Side-chain edits in a nanobody designed against the DUF4911 domain-containing protein of Caldisericum exile

The starting design is a 123-residue nanobody (VHH) that rests on a largely helical face of the DUF4911 domain-containing protein from Caldisericum exile. All structures here are computed, as is every verdict on whether an edit strengthens, weakens or maintains binding; nothing is measured.

Target sequence: MEDLNEVKKREVVRRIKMKKEWIWFVQAIFEDTHMAAITLGDSESLTFFYDKKNEDFINEYLSKIFAFLEKEDL

Starting design: QVQLQESGGGLVQPGGSLRLSCAASGDIFDSYAMGWYRQAPGHQRELVAVKLSDDLDIYTESVKGRFTISRDNARKMVYLQMNSLKPEDTAVYYCNAMNKRSPPHPGRPNRYWGQGTQVTVSS

Here is the predicted structure of the unmutated complex.
């Protein structure tokens, strides 16, 4: 087990802007990945909390989900 | 509302294959993003695959290249083809439907789950 101080050193906090219509969908999909904790930033953003080691995974998923949402014109 | 029933689970040797099926009934199937999730004892339920569109799927990293999600809208069926199975794939697999057009509200869920089907990969 890593101690809490080492985990805190690797934690990333990102606020990511998106259309307000996308917020619930992005949140729903990411809830089940267990790769990040997510809170509502404001009506047009989500705040992601994750371990730095998961950043490539987070970026890949966000890219795919955003591409889907743009195509569906949601 | 949507009712989901999984089938096709079982015991298989490492390296083997299984095909899971999920039959959907109820509301308009086309409004749902369909997916497969799994839960092993002592672990949280995790995403395995979700089919977002005809040509856009998301897979968890550990199953990429081995598992394929597919969908037959006419029959209201979703499938998970599982190849090159490993002991770490042992879990209860759940079909999931998420309404793409309706956010969740208290008293109005927008996600539905099946009962699950056991997959055991053991030598």
């Amino acid at each position: 087990m890593e101690d809490l101080n080492e985990v805190k050193k690797r934690e990333v906090v990102r606020r990511i802007k998106m259309k307000k219509e996308w917020i619930w969908f992005v949140q729903a999909i990411f809830e089940d990945t267990h790769m990040a904790a997510i809170t509502l930033g404001d009506s047009e953003s989500l705040t992601f909390f994750y371990d730095k080691k998961n950043e490539d995974f987070i970026n890949e998923y966000l890219s795919k989900i955003f591409a889907f949402l743009e195509k569906e014109d949601l | 509302q949507v009712q989901l029933q999984e089938s096709g689970g079982g015991l298989v040797q490492p390296g083997g294959s299984l095909r899971l099926s999920c039959a959907a009934s109820g509301d308009i199937f086309d409004s749902y993003a369909m997916g497969w999730y799994r839960q092993a004892p002592g672990h949280q339920r995790e995403l395995v695959a979700v089919k977002l569109s005809d040509d856009l799927d998301i897979y968890t990293e550990s199953v990429k290249g081995r598992f394929t999600i597919s969908r037959d809208n006419a029959r209201k069926m979703v499938y998970l083809q599982m190849n090159s199975l490993k002991p770490e794939d042992t879990a209860v697999y759940y079909c999931n439907a998420m309404n793409k057009r309706s956010p969740p509200h208290p008293g109005r869920p927008n996600r539905y789950w099946g009962q699950g089907t056991q997959v055991t990969v053991s030598s």

Numbering runs sequentially along each chain, without an antibody scheme. The binder's CDR2 places L52, L56 and I58 against a patch formed by target F25, Y61, K64, I65 and F68. In CDR3, M98 lies on target F25 and I29, K100 on F68, and P103 and P104 on W24, while R111 pairs with target D32. Framework residues Y37, Q44, R45 and L47 hydrogen-bond to target D32 and the loop residue H34. Every edit is to the binder, and each trial is compared with the parent, the best design up to that point.

Trial 1, Y59W in CDR2, ranks about level with the parent and is not kept. The tyrosine only grazes target Y61, whereas with tryptophan the position makes a backbone hydrogen bond to it. A close approach between binder K64 and target K64 also disappears. The larger ring seems tolerated, with no net benefit.

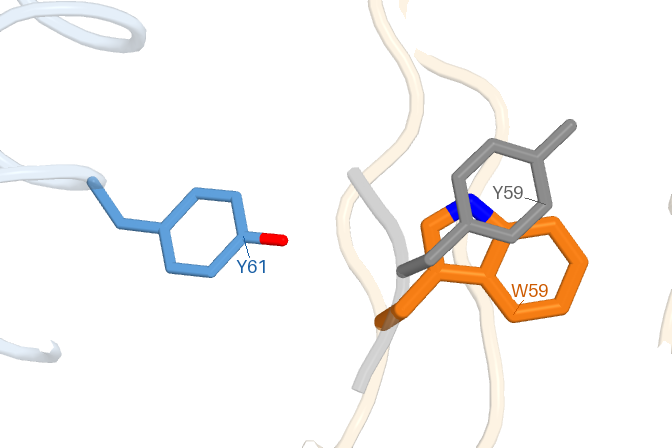
Y59W beside target Y61, with the old side chain gray, the new one orange and target residues blue, as in all close-ups. The close-ups each come from a single predicted structure, whose polar contacts are dashed; the text follows the consensus of the predictions, so the two can differ.

In trial 2, D57S+I58L+S102L, the modelled interface improves, and this design becomes the parent. L58 covers target Y61, K64 and I65, as the isoleucine did. Position 57 stays at the fringe of target K64, and position 102 at the fringe of W24. The two K64 residues again move apart, but that brought no gain in trial 1. Leucine may fit its site better, although the contacts neither explain the improvement nor single out an edit.

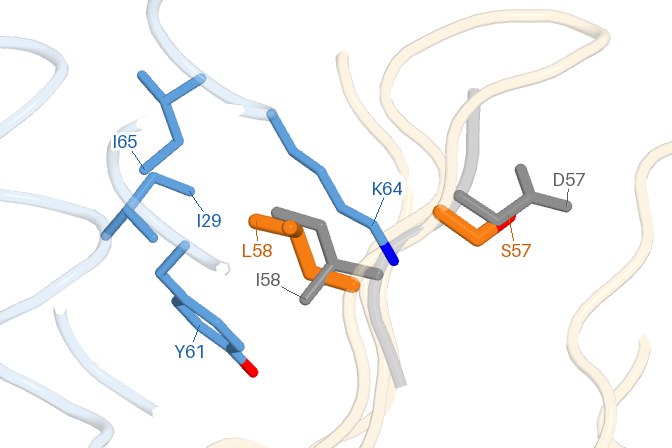
I58L and D57S with target I29, Y61, K64 and I65.

Trial 3, Y59Q, comes out behind in the prediction and is dropped. In this parent Y59 has a backbone hydrogen bond to target Y61; glutamine loses it and only brushes F57 and Y61. Since tryptophan also allows the bond, an aromatic side chain may help hold this stretch in position.

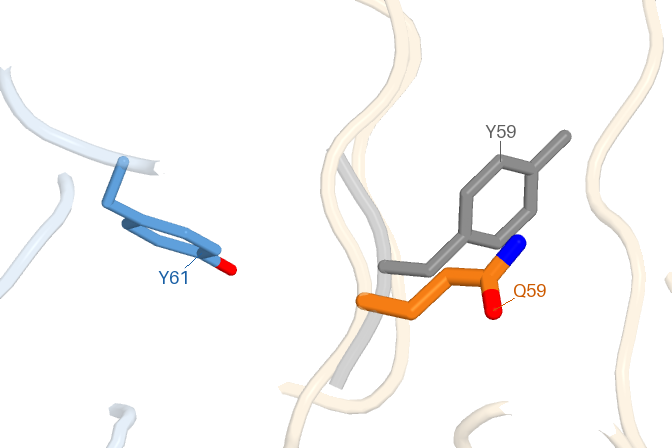
Y59Q beside target Y61.

With N110D in CDR3, trial 4, computed binding goes down and the parent stays. Both side chains make only marginal contact with target W24, and binder R111 gains a hydrogen bond to the backbone of target A28. These contacts do not account for the loss, though added negative charge may be unwelcome on an already acidic target.

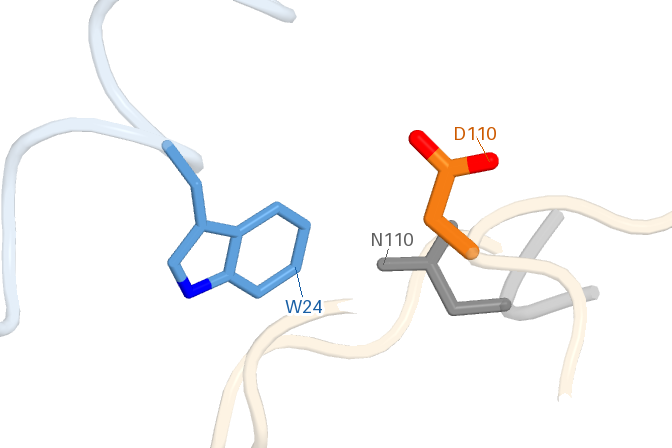
N110D beside target W24.

Trial 5, K100I, ranks far higher and becomes the parent. The lysine lay against target F68 alone, while isoleucine reaches F25, F68 and E72. A branched hydrocarbon probably suits the two phenylalanine rings better than a flexible chain whose charged tip needs water. Alongside this, binder R101 gains a hydrogen bond to the backbone of target E72, and binder L52 comes against target K64.

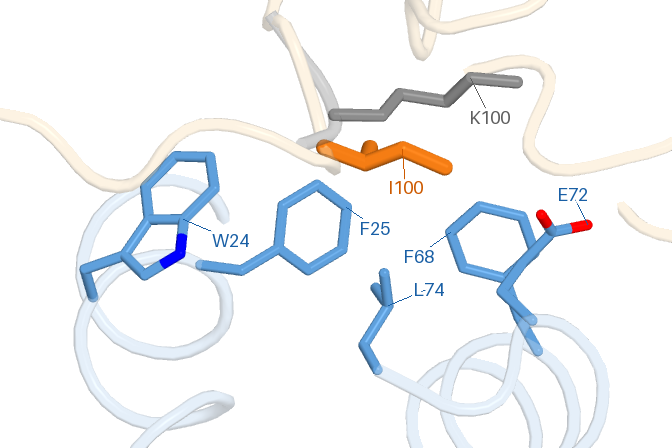
K100I among target W24, F25, F68, E72 and L74.

In trial 6, V50N+I100V+R111H, the modelled interface deteriorates sharply, so the edits are discarded. N50 gives up the packing of valine on target I29, the shorter V100 keeps F25 and F68 but misses E72, and H111 remains as peripheral as the arginine. Binder R45 also loses its backbone hydrogen bond to target H34. A polar amide beside I29 and a smaller residue at 100 are both plausible costs, but cannot be separated here.

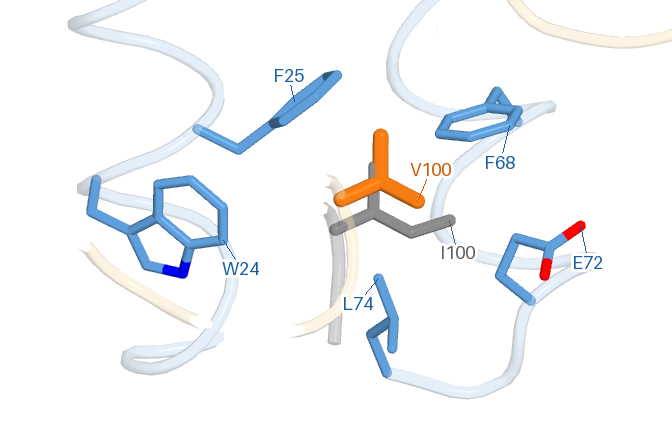
I100V among target W24, F25, F68, E72 and L74.

Trial 7, V50Y+L52Q+I100T, falls far behind the parent in the prediction and is set aside. The binder can no longer be placed with confidence, so there are no new contacts to interpret. In the parent, V50 sits on target I29, and L52 and I100 both touch F25 and F68. Adding bulk at one position and polarity at the other two may together disrupt this nonpolar core.

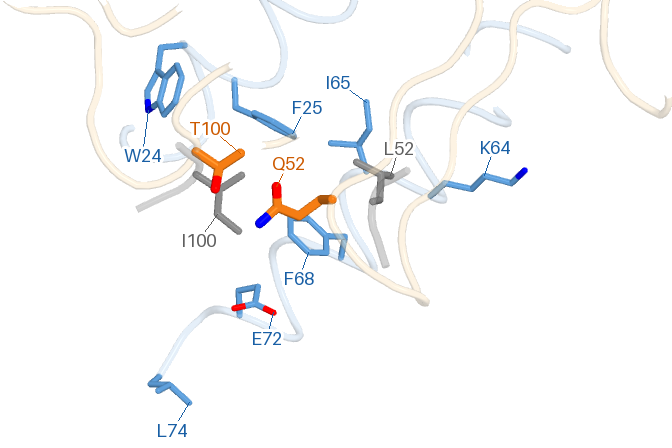
L52Q and I100T with target W24, F25, K64, I65, F68, E72 and L74.

For trial 8, L52P+I100L+L102Y, computed binding drops steeply and the parent is retained. P52 keeps target F25 and F68 but leaves K64, L100 holds only F25, and Y102 skims W24 as leucine did. Backbone hydrogen bonds from binder S57 to target K64 and binder T60 to target Y61 vanish, and a new salt bridge from binder D55 to target K71 does not rescue the design. Proline may distort CDR2, and leucine may be the wrong shape at 100, but neither is tested alone.

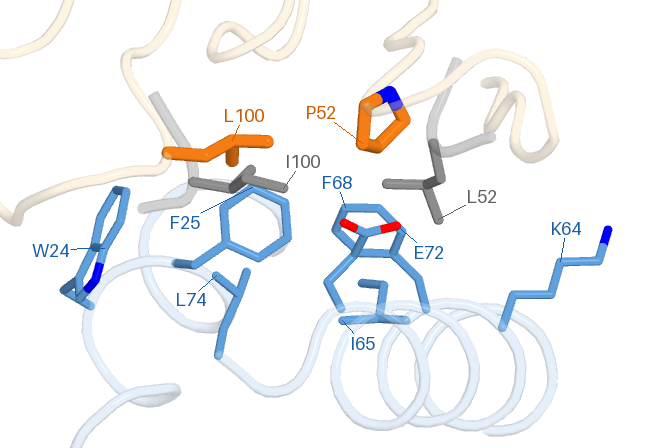
I100L and L52P with target W24, F25, K64, I65, F68, E72 and L74.

Trial 9, L58Y+Y59F+P103L, ranks far lower and is not carried forward. The prediction settles on no reliable binding arrangement. The parent's L58 nestles among target I29, Y61, K64 and I65, Y59 bonds through backbone to Y61, and P103 lies on W24. Tyrosine could be too large at 58, though losing the rigid proline or the hydroxyl at 59 could also contribute.

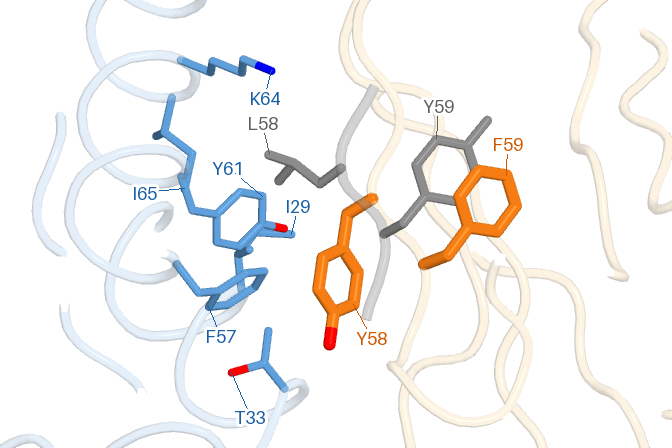
L58Y and Y59F with target I29, T33, F57, Y61, K64 and I65.

In trial 10, R101K leaves computed binding essentially unchanged, and arginine stays. R101 forms a salt bridge with target E72, hydrogen-bonds to its backbone and rests on L74, whereas lysine hardly reaches either residue. These interactions at the target's C-terminal end apparently add little, perhaps because water competes for them.

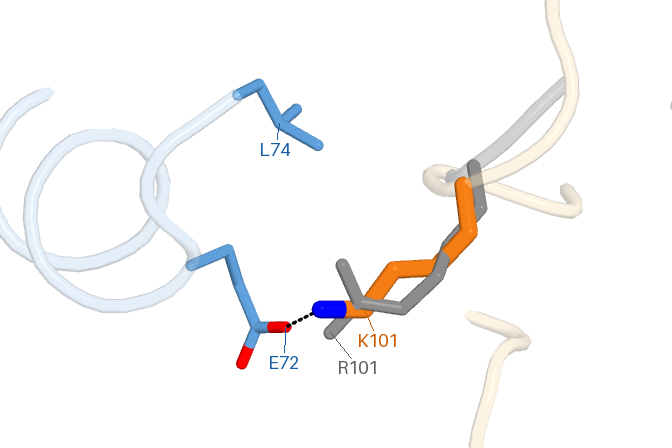
R101K beside target E72 and L74.

Trial 11, L56I, comes out ahead in the prediction and becomes the parent. Both residues lie against target K64 and F68, and the only other change is that binder L52 loses contact with target K64. The contacts leave the gain unexplained, although isoleucine branches closer to the backbone and may steady the loop or fit more snugly.

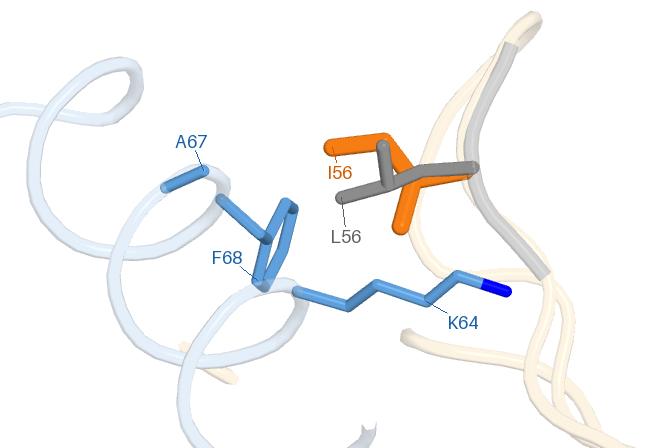
L56I beside target K64, A67 and F68.

With R111L, trial 12, the ranking holds about steady and the edit is not adopted. Arginine rests on target A28 and forms a salt bridge with E31; leucine has no lasting contact with the target. Binder S53 meanwhile gains contact with target F68. Like that of R101, this charge pair appears dispensable.

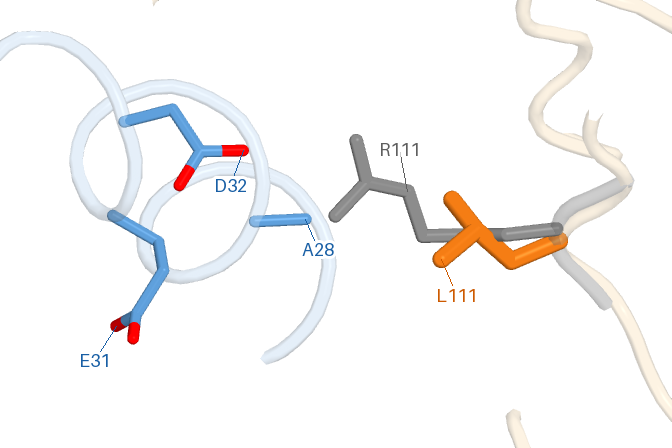
R111L near target A28, E31 and D32.

Trial 13, S57D, makes no appreciable difference to the modelled interface, so serine remains. Either residue makes a backbone hydrogen bond to target K64, and with aspartate, binder D55 also pairs with target K71. Because this edit reverses D57S, it suggests that the gain in trial 2 came from I58L, S102L or both, although the parent has changed since.

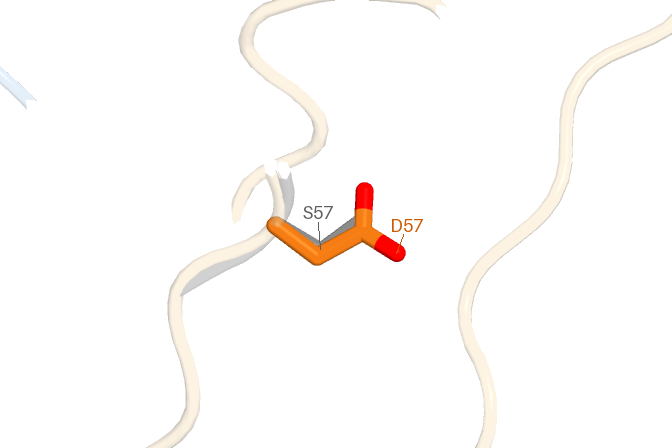
S57D, with no target residue close enough to be drawn.

Trial 14, S57A+L58F+N110G, comes out far behind in the prediction and is discarded. A57 keeps the backbone bond to target K64, but G110 loses most of the asparagine's contact with W24, which is close in this parent. F58 leaves target I29, K64 and I65 and lies on F57 and Y61 instead. Binder Y59 loses its bond to target Y61, and binder R45 its salt bridge to D32, suggesting a wider shift.

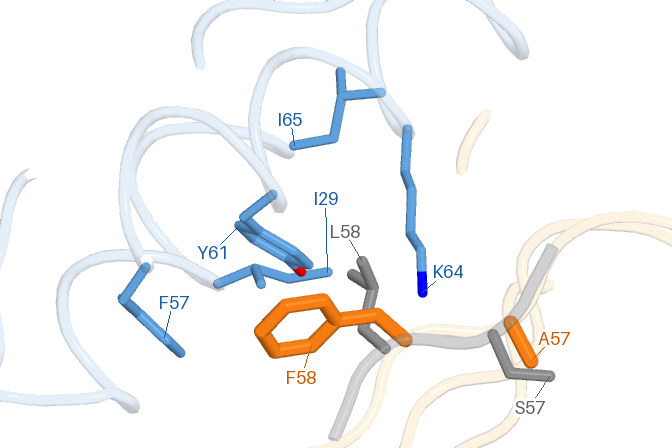
L58F and S57A with target I29, F57, Y61, K64 and I65.

In trial 15, L58F alone ranks far lower, and the parent stands. The ring again abandons target I29, K64 and I65, this time for F57, E60 and Y61. Salt bridges from binder R45 to target D32 and binder R111 to target E31 are lost too. This edit is enough for a loss like that of trial 14. The pocket probably accepts a branched aliphatic residue but not an aromatic ring, which would also fit the result with L58Y.

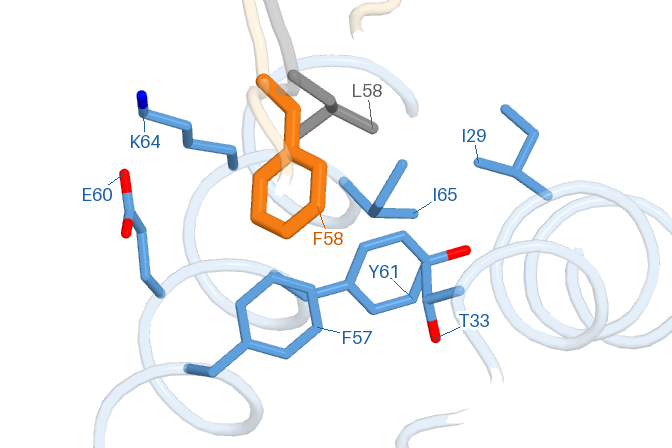
L58F among target I29, T33, F57, E60, Y61, K64 and I65.

With trial 16, I56V+N99Y+I100V, computed binding goes down and the edits are not kept. V56 retains target K64 but loses F68, V100 again falls short of E72, and Y99 is as remote from W24 as the asparagine. Binder P103 and P104 come off target W24, while binder M98 gains contact with it. Shortening both isoleucines may loosen the packing around F68, but the tyrosine could share responsibility.

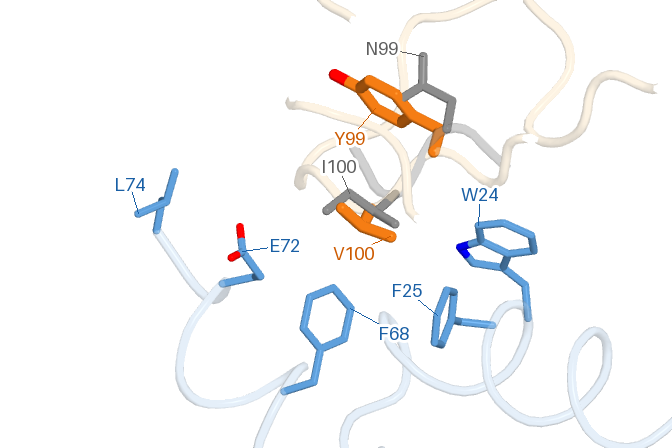
I100V and N99Y with target W24, F25, F68, E72 and L74.

The best design overall carries L56I+D57S+I58L+K100I+S102L, from trials 2, 5 and 11. It ranks far higher than the starting design, and its interface is predicted with confidence.

Final design: QVQLQESGGGLVQPGGSLRLSCAASGDIFDSYAMGWYRQAPGHQRELVAVKLSDDISLYTESVKGRFTISRDNARKMVYLQMNSLKPEDTAVYYCNAMNIRLPPHPGRPNRYWGQGTQVTVSS

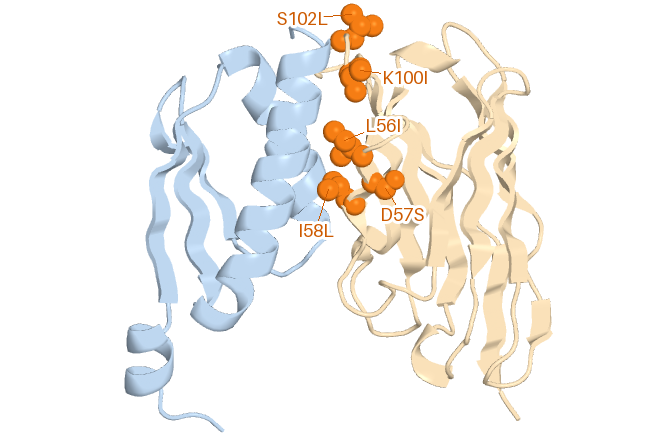
The final complex, with the target pale blue, the binder pale orange and side chains that differ from the start as orange spheres.

For this target, the predictions favor branched nonpolar side chains over the patch formed by F25, I29, Y61, I65, F68 and the stem of K64. The clearest preferences in the binder are isoleucine over lysine at 100, isoleucine over leucine at 56, and leucine over phenylalanine at 58. Binder V50, L52 and M98 complete this core, P103 and P104 cover target W24, and the framework holds target D32 to H34, although none of these is tested singly. Binder position 59 does better with tyrosine than with glutamine and tolerates tryptophan.

Position 57 accepts serine or aspartate, and the salt bridges of binder R101 and R111 can each be given up at little predicted cost. The predictions argue against an aromatic ring at 58 and aspartate at 110. Less certainly, since the evidence comes from combined edits, they also disfavor polar or bulky residues at 50, glutamine or proline at 52, valine at 56, and valine, threonine or leucine at 100.